# An antibody Fv against a Prunus transposable element protein

Target, a Prunus transposable element protein or one domain of it: MEQSGSKTSHAEKPEKLKGTDFKRRFLDFKMVDSKPVVKQVEDLQKIIHEILAEGMKINESFQVAFLIEKLPQNWKEFKSYLKHKRKEMSMEDLIIRLRIKEDN

Starting Fv: VH: EVQLQQSGTVLARPGTSVKMSCKASGYTFTKASMHWVKQRPGQGLEWIGSIRISNGETNYKQKFKGKAKLTAVTSASTAYMEVNSLTNEDSAVYYCTRVLLMGALDYWGQGTLVTVSA VL: DIQMTQTTSSLSASLGDRVTIGCRASQDIWDDLNWYQQKPDGAVRLLIYYAGVLQSGVPSRFSGSGSGTHFSLTISNLEQEDIGTYFCHQSYDYPWTFGSGTKLEIK

The site is mostly helical, running from Glu77 to Ile100 and mixing aromatic, aliphatic and charged side chains. Antibody residues are marked HC (heavy chain) or LC (light chain) and numbered sequentially along each chain. Unmarked residues belong to the target.

All structures and outcomes here come from computational predictions of the interface, not from measurement. Each round is compared with the parent, the best design so far, which changes only where stated.

## The light-chain aromatics and their neighbours

Problem 1. LC Trp30 rests against Glu77, Phe78 and Tyr81. LC Tyr92 lies against Tyr81 and His84, its backbone hydrogen-bonded to Lys85. HC Met102 has no stable contact. What does HC M102L + LC W30M + LC Y92V do?

Solution. It is expected to hurt. The pose shifts and HC Leu102 reaches Asp93, Ile96 and Arg97, but LC Met30 loses Glu77 and LC Val92 only grazes the target. Losing two rings around Tyr81 may outweigh the gain.

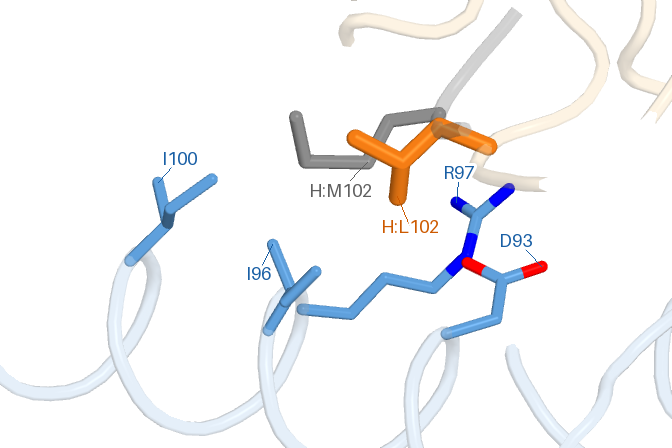
HC M102L near Asp93, Ile96 and Arg97, with the old side chain gray, the new one orange and target residues blue. Only one of the repeated predictions is pictured each time, with dashes for its possible hydrogen bonds; the discussion ignores those that don't recur across predictions.

Problem 2. LC Tyr49 grazes Ile100, LC Tyr92 covers Tyr81 and His84, and LC Asp93 hydrogen-bonds to His84. How does LC Y49D + Y92R + D93M fare?

Solution. This should hurt badly, and no reliable pose emerges. One possible cause is swapping a ring and an acid for a net positive charge near Lys85.

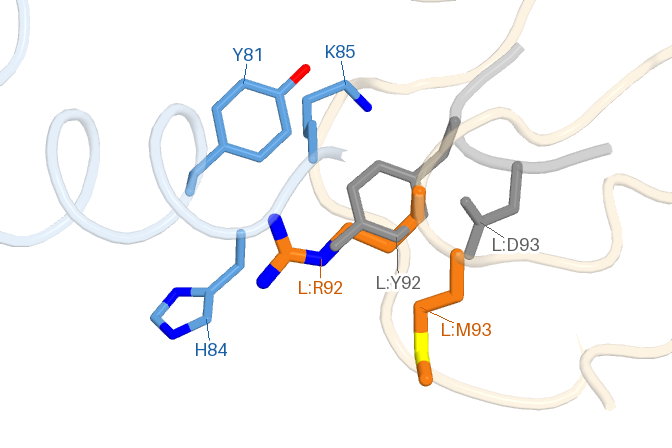
LC Y92R + D93M beside Tyr81, His84 and Lys85.

Problem 3. HC Asn55 has no lasting contact, LC Tyr50 leans on Arg97 and Ile100, and LC Tyr94 brushes Glu88. What follows from HC N55D + LC Y50S + LC Y94K?

Solution. The set is expected to help and becomes the parent. The new side chains touch little, and LC Asp31 loses its salt bridge to Arg97. However, HC Leu101 now meets Asp93, while HC Met102 gains a backbone hydrogen bond to Asp93 and packs against Arg97. Closer CDR-H3 contact may explain the gain.

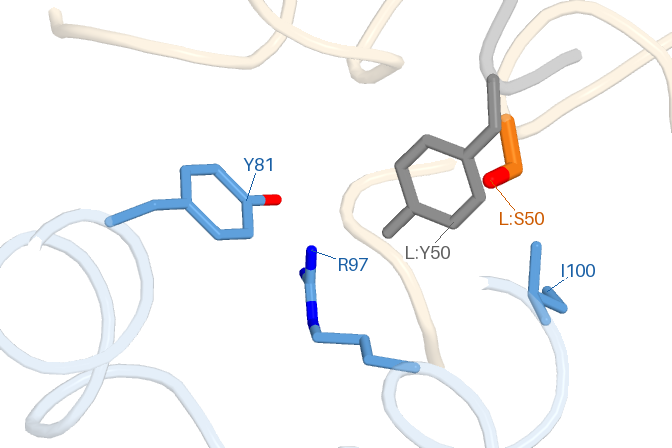
LC Y50S with Tyr81, Arg97 and Ile100.

Problem 4. LC Trp30 covers Glu77, Phe78 and Tyr81, and LC Ser50 skims Ile100. LC Asp32 packs against and hydrogen-bonds to Tyr81, with salt bridges to Lys85 and Arg97. What about LC W30L + D32I + S50E?

Solution. These substitutions are expected to hurt. In a different pose, LC Leu30 meets Asp93, LC Ile32 meets Ile100, and LC Glu50 takes over the contacts of LC Asp32. The pocket between Tyr81, Lys85 and Arg97 appears to favor an acid.

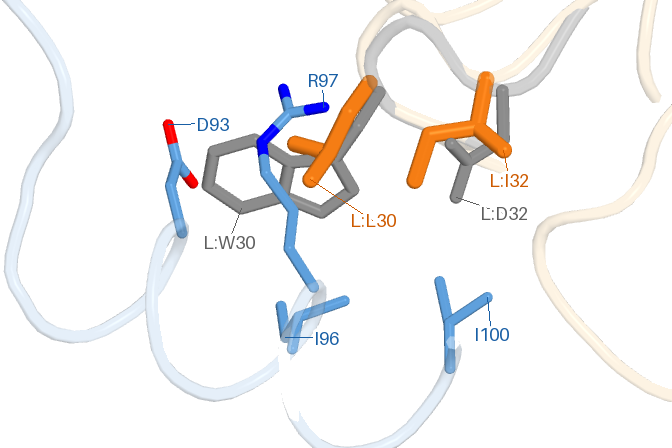
LC W30L + D32I, parent overlaid on variant, with Asp93, Ile96, Arg97 and Ile100.

Problem 5. HC Leu101 sits against Glu92 and Asp93, while LC Trp30 and LC Tyr92 both contact Tyr81. What is the effect of HC L101K + LC W30S + LC Y92F?

Solution. It is expected to hurt severely, leaving the pose uncertain. Serine probably cannot replace tryptophan's broad surface, though lysine may also contribute.

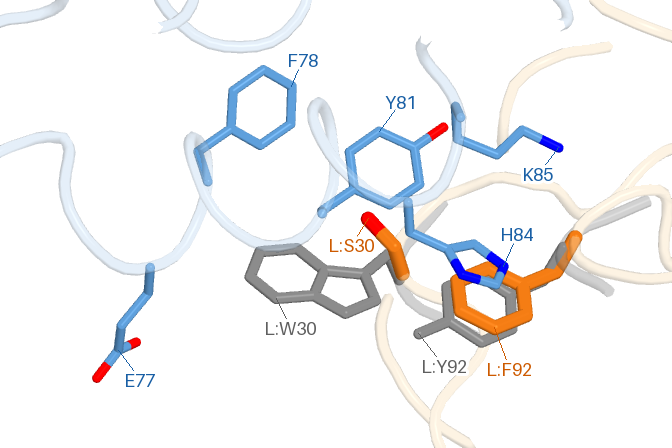
LC W30S + Y92F near Glu77, Phe78, Tyr81, His84 and Lys85.

Problem 6. LC Tyr92 packs against Tyr81 and His84, with backbone hydrogen bonds to His84 and Lys85. What does LC Y92F do alone?

Solution. Little change is expected. Phenylalanine keeps the packing and the Lys85 bond, so the hydroxyl seems dispensable. This points to the other two substitutions in round 5.

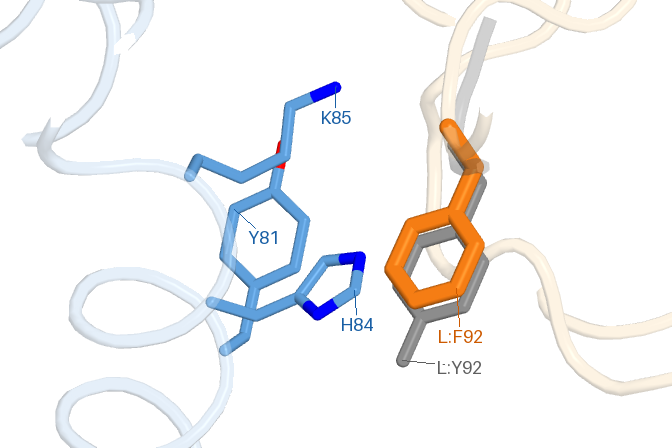
LC Y92F with Tyr81, His84 and Lys85.

## CDR-H3 and CDR-L3

Problem 7. HC Gly103 just reaches Arg97, LC Asp31 grazes Asn104, and LC Tyr92 lies on Tyr81 and His84. How does HC G103S + LC D31A + LC Y92F compare?

Solution. It is expected to help, and all three substitutions carry forward. HC Ser103 lightly touches Lys85, Glu88, Asp93 and Arg97, LC Ala31 has no stable contact, and LC Phe92 keeps the ring packing. Since LC Y92F alone is neutral, the benefit probably involves one or both of the others.

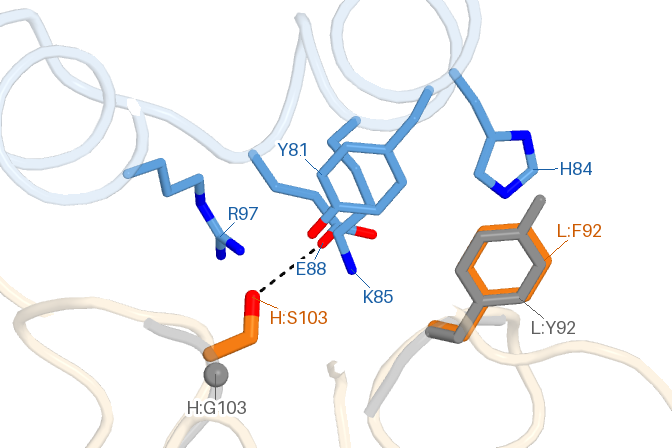
HC G103S + LC Y92F with Tyr81, His84, Lys85, Glu88 and Arg97.

Problem 8. LC Asp93 now only brushes His84. What happens with LC D93H?

Solution. This single substitution is expected to hurt greatly, and the model finds no convincing pose. So light a contact does not explain it. The aspartate may support the loop's shape or the local charge balance.

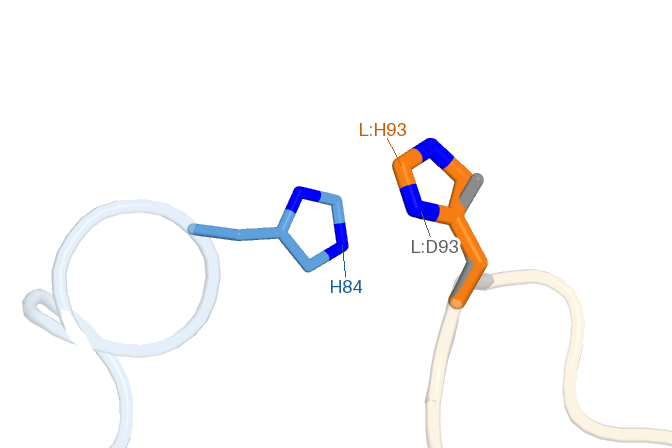
LC D93H, overlaid on the parent's pose, beside His84.

Problem 9. HC Leu101 packs against Glu92, Asp93 and Ile96, HC Ser103 skims four charged residues, and LC Asp93 brushes His84. What does HC L101I + HC S103A + LC D93Y bring?

Solution. Expect it to hurt considerably. LC Tyr93 packs against His84 and HC Met102 against Asp93, but HC Ile101 loosens and HC Ala103 loses contact. Weaker CDR-H3 packing and the missing aspartate are both plausible causes.

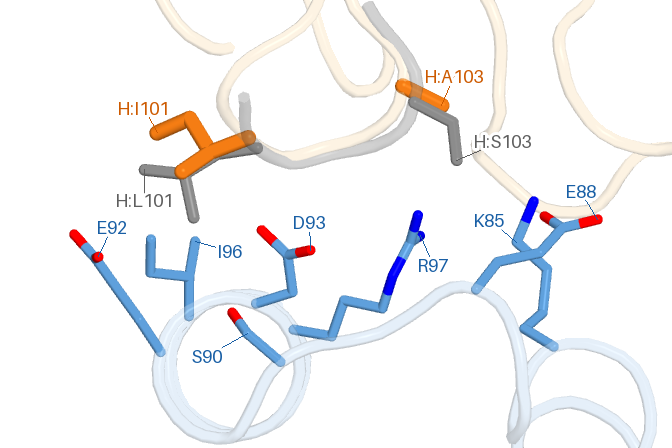
HC L101I + S103A near Lys85, Glu88, Glu92, Asp93, Ile96 and Arg97.

Problem 10. With LC Asp93 at the edge of His84, how does LC D93T fare?

Solution. It is expected to hurt badly, with no dependable pose. Being small and polar is apparently not enough here.

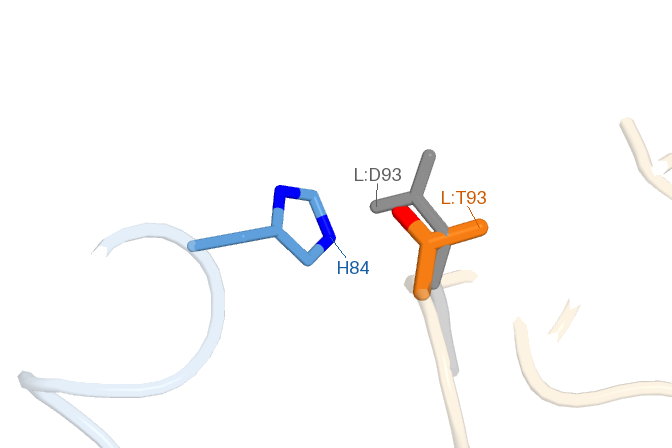
LC D93T, overlaid on the parent's pose, beside His84.

Problem 11. HC Arg52 grazes Lys87, HC Leu101 contacts Glu92, Asp93 and Ile96, and LC Lys94 skims Glu88. What about HC R52L + HC L101F + LC K94R?

Solution. The trio is expected to hurt sharply. LC Arg94 forms a salt bridge with Glu88, but HC Leu52 has no stable contact and HC Phe101 keeps only Ile96. Backbone bonds from HC Met102 to Asp93 and LC Phe92 to Lys85 disappear, perhaps because the bulky ring displaces the loops.

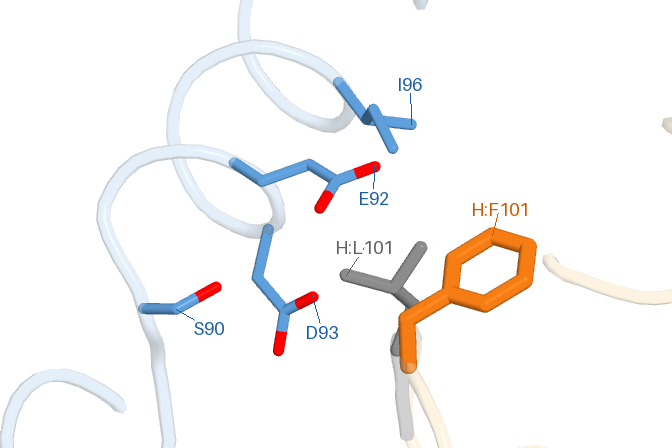
HC L101F with Ser90, Glu92, Asp93 and Ile96.

Problem 12. HC Leu101 lies on Glu92, Asp93 and Ile96, LC Asp32 engages Tyr81, Lys85 and Arg97, and LC Asp93 brushes His84. What does HC L101V + LC D32S + LC D93E do?

Solution. It should hurt greatly, and no pose is trustworthy. Serine cannot form the two salt bridges, a likely cost, although all three substitutions could contribute.

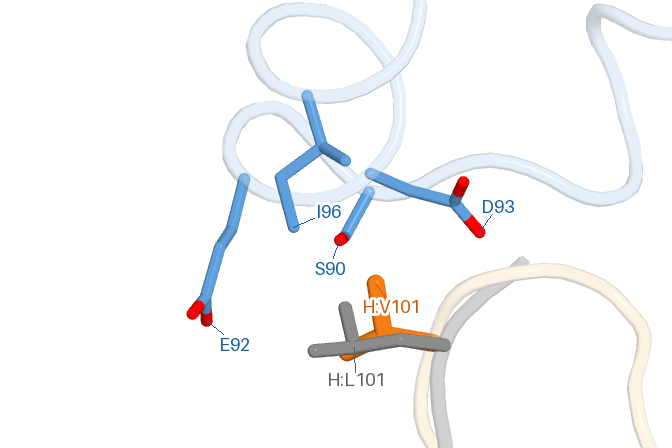
HC L101V, overlaid on the parent's pose, with Ser90, Glu92, Asp93 and Ile96.

Problem 13. HC Met102 bonds to Asp93 through its backbone and packs against Ile96 and Arg97. HC Ser103 makes light contacts, and LC Trp30 covers Glu77, Phe78 and Tyr81. How does HC M102H + HC S103H + LC W30K compare?

Solution. This is expected to hurt severely, with the pose unresolved. Two histidines may crowd CDR-H3, while lysine offers Phe78 and Tyr81 no ring.

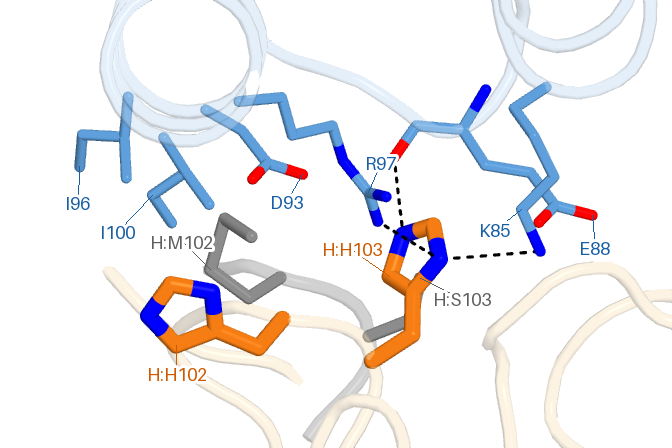
HC M102H + S103H near Lys85, Asp93, Ile96 and Arg97.

Problem 14. HC Leu101 contacts Glu92, Asp93 and Ile96, LC Phe92 rests on Tyr81 and His84, and LC Lys94 skims Glu88. What follows from HC L101S + LC F92M + LC K94R?

Solution. The combination is expected to hurt. LC Arg94 again pairs with Glu88, and HC Met102 packs against Asp93. But HC Ser101 only grazes Asp93 and LC Met92 loses His84, so lost packing probably outweighs the gains.

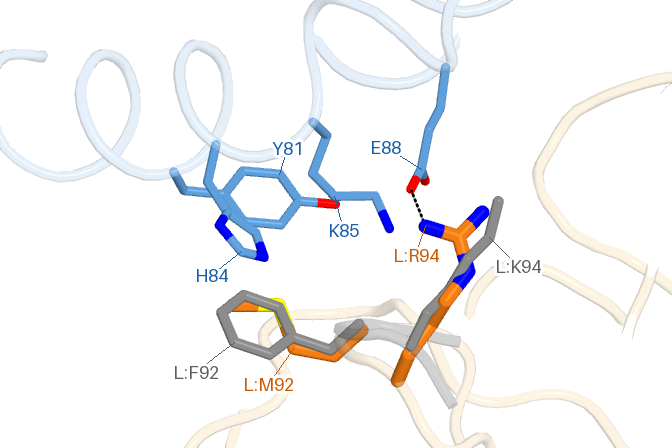
LC F92M + K94R with Tyr81, His84, Lys85 and Glu88.

## CDR-L2 and the surrounding loops

Problem 15. LC Ser50 makes only slight contact with Ile100. What does LC S50Y do?

Solution. It is expected to help, giving a new parent. The ring again packs against Arg97 and Ile100, which likely explains the gain. HC Met102 adds packing on Asp93, while HC Leu101 releases Asp93 and Ile96. Round 3 may therefore have improved despite losing this tyrosine.

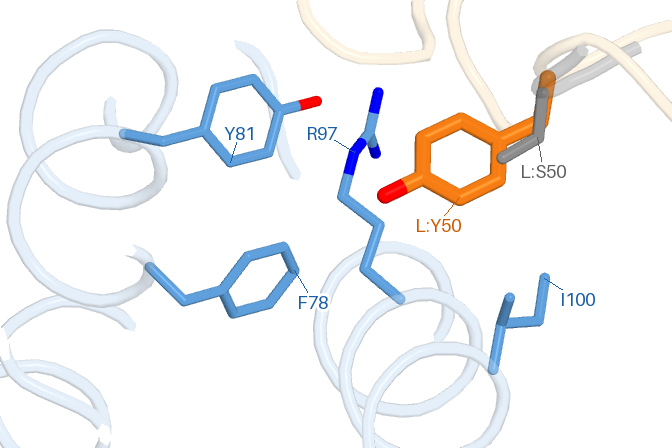
LC S50Y with Phe78, Tyr81, Arg97 and Ile100.

Problem 16. LC Phe92 covers Tyr81 and His84, its backbone bonded to His84 and Lys85. What about LC F92Y?

Solution. It is expected to make little difference. Tyrosine keeps the packing and the His84 bond, though not the Lys85 bond. Either ring seems to serve.

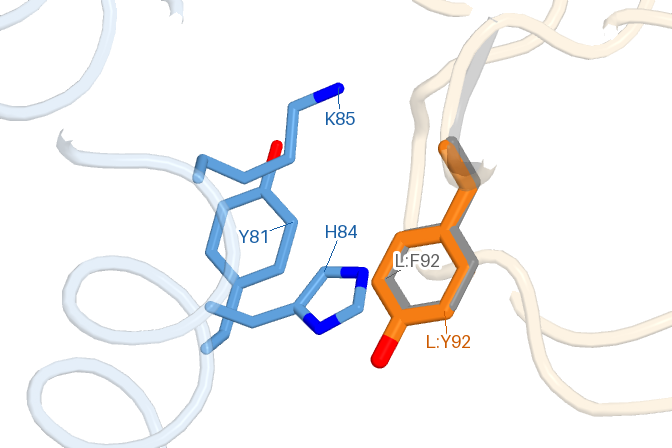
LC F92Y with Tyr81, His84 and Lys85.

Problem 17. HC Leu100 has no stable contact, LC Tyr50 leans on Arg97 and Ile100, and LC Asp93 brushes His84. How does HC L100P + LC Y50L + LC D93P fare?

Solution. It is expected to hurt badly, and no credible pose results. Prolines may distort both CDR3 loops, on top of losing the ring and the aspartate.

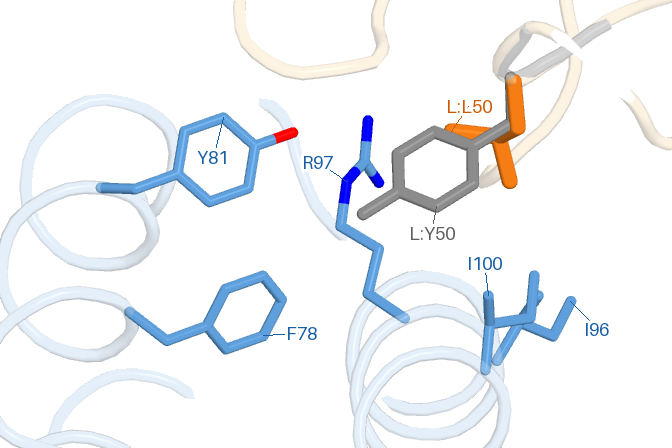
LC Y50L, overlaid on the parent's pose, with Tyr81, Arg97 and Ile100.

## What the target wants

The best design comes from round 15 and carries HC N55D + G103S and LC D31A + Y92F + Y94K. Its interface is confidently modelled and predicted to be far better than the starting one.

Final Fv: VH: EVQLQQSGTVLARPGTSVKMSCKASGYTFTKASMHWVKQRPGQGLEWIGSIRISDGETNYKQKFKGKAKLTAVTSASTAYMEVNSLTNEDSAVYYCTRVLLMSALDYWGQGTLVTVSA VL: DIQMTQTTSSLSASLGDRVTIGCRASQDIWADLNWYQQKPDGAVRLLIYYAGVLQSGVPSRFSGSGSGTHFSLTISNLEQEDIGTYFCHQSFDKPWTFGSGTKLEIK

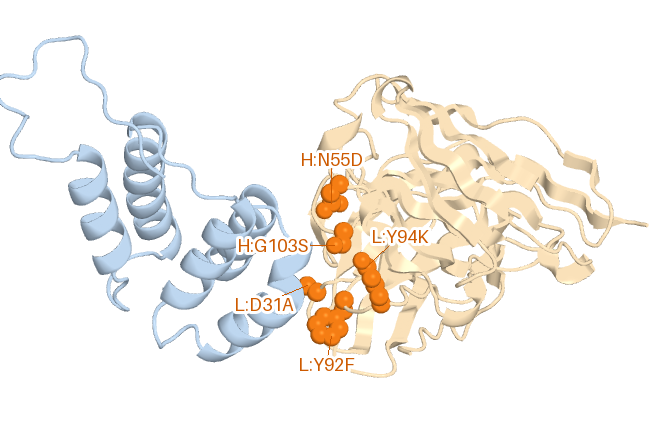
The final complex, with the target pale blue, the binder pale orange and side chains that differ from the start as orange spheres.

The predictions favor three light-chain rings: LC Trp30 over Glu77, Phe78 and Tyr81, LC Tyr50 over Arg97 and Ile100, and LC Phe92 or Tyr92 over Tyr81 and His84. Between them, they favor the acidic LC Asp32, which engages Tyr81, Lys85 and Arg97. The backbones of LC Ser91 and LC Phe92 add hydrogen bonds to Lys85.

In CDR-H3, they favor nonpolar HC Leu101 against Glu92 and HC Met102 against Asp93, Ile96 and Arg97, next to a small HC Ser103. The evidence for these positions, as for LC Trp30 and LC Asp32, comes from combined substitutions and is less certain.

The predictions argue most clearly against replacing LC Asp93, despite its slight contact. They also discourage putting prolines into the CDR3 loops or giving up established packing for a salt bridge to Glu88.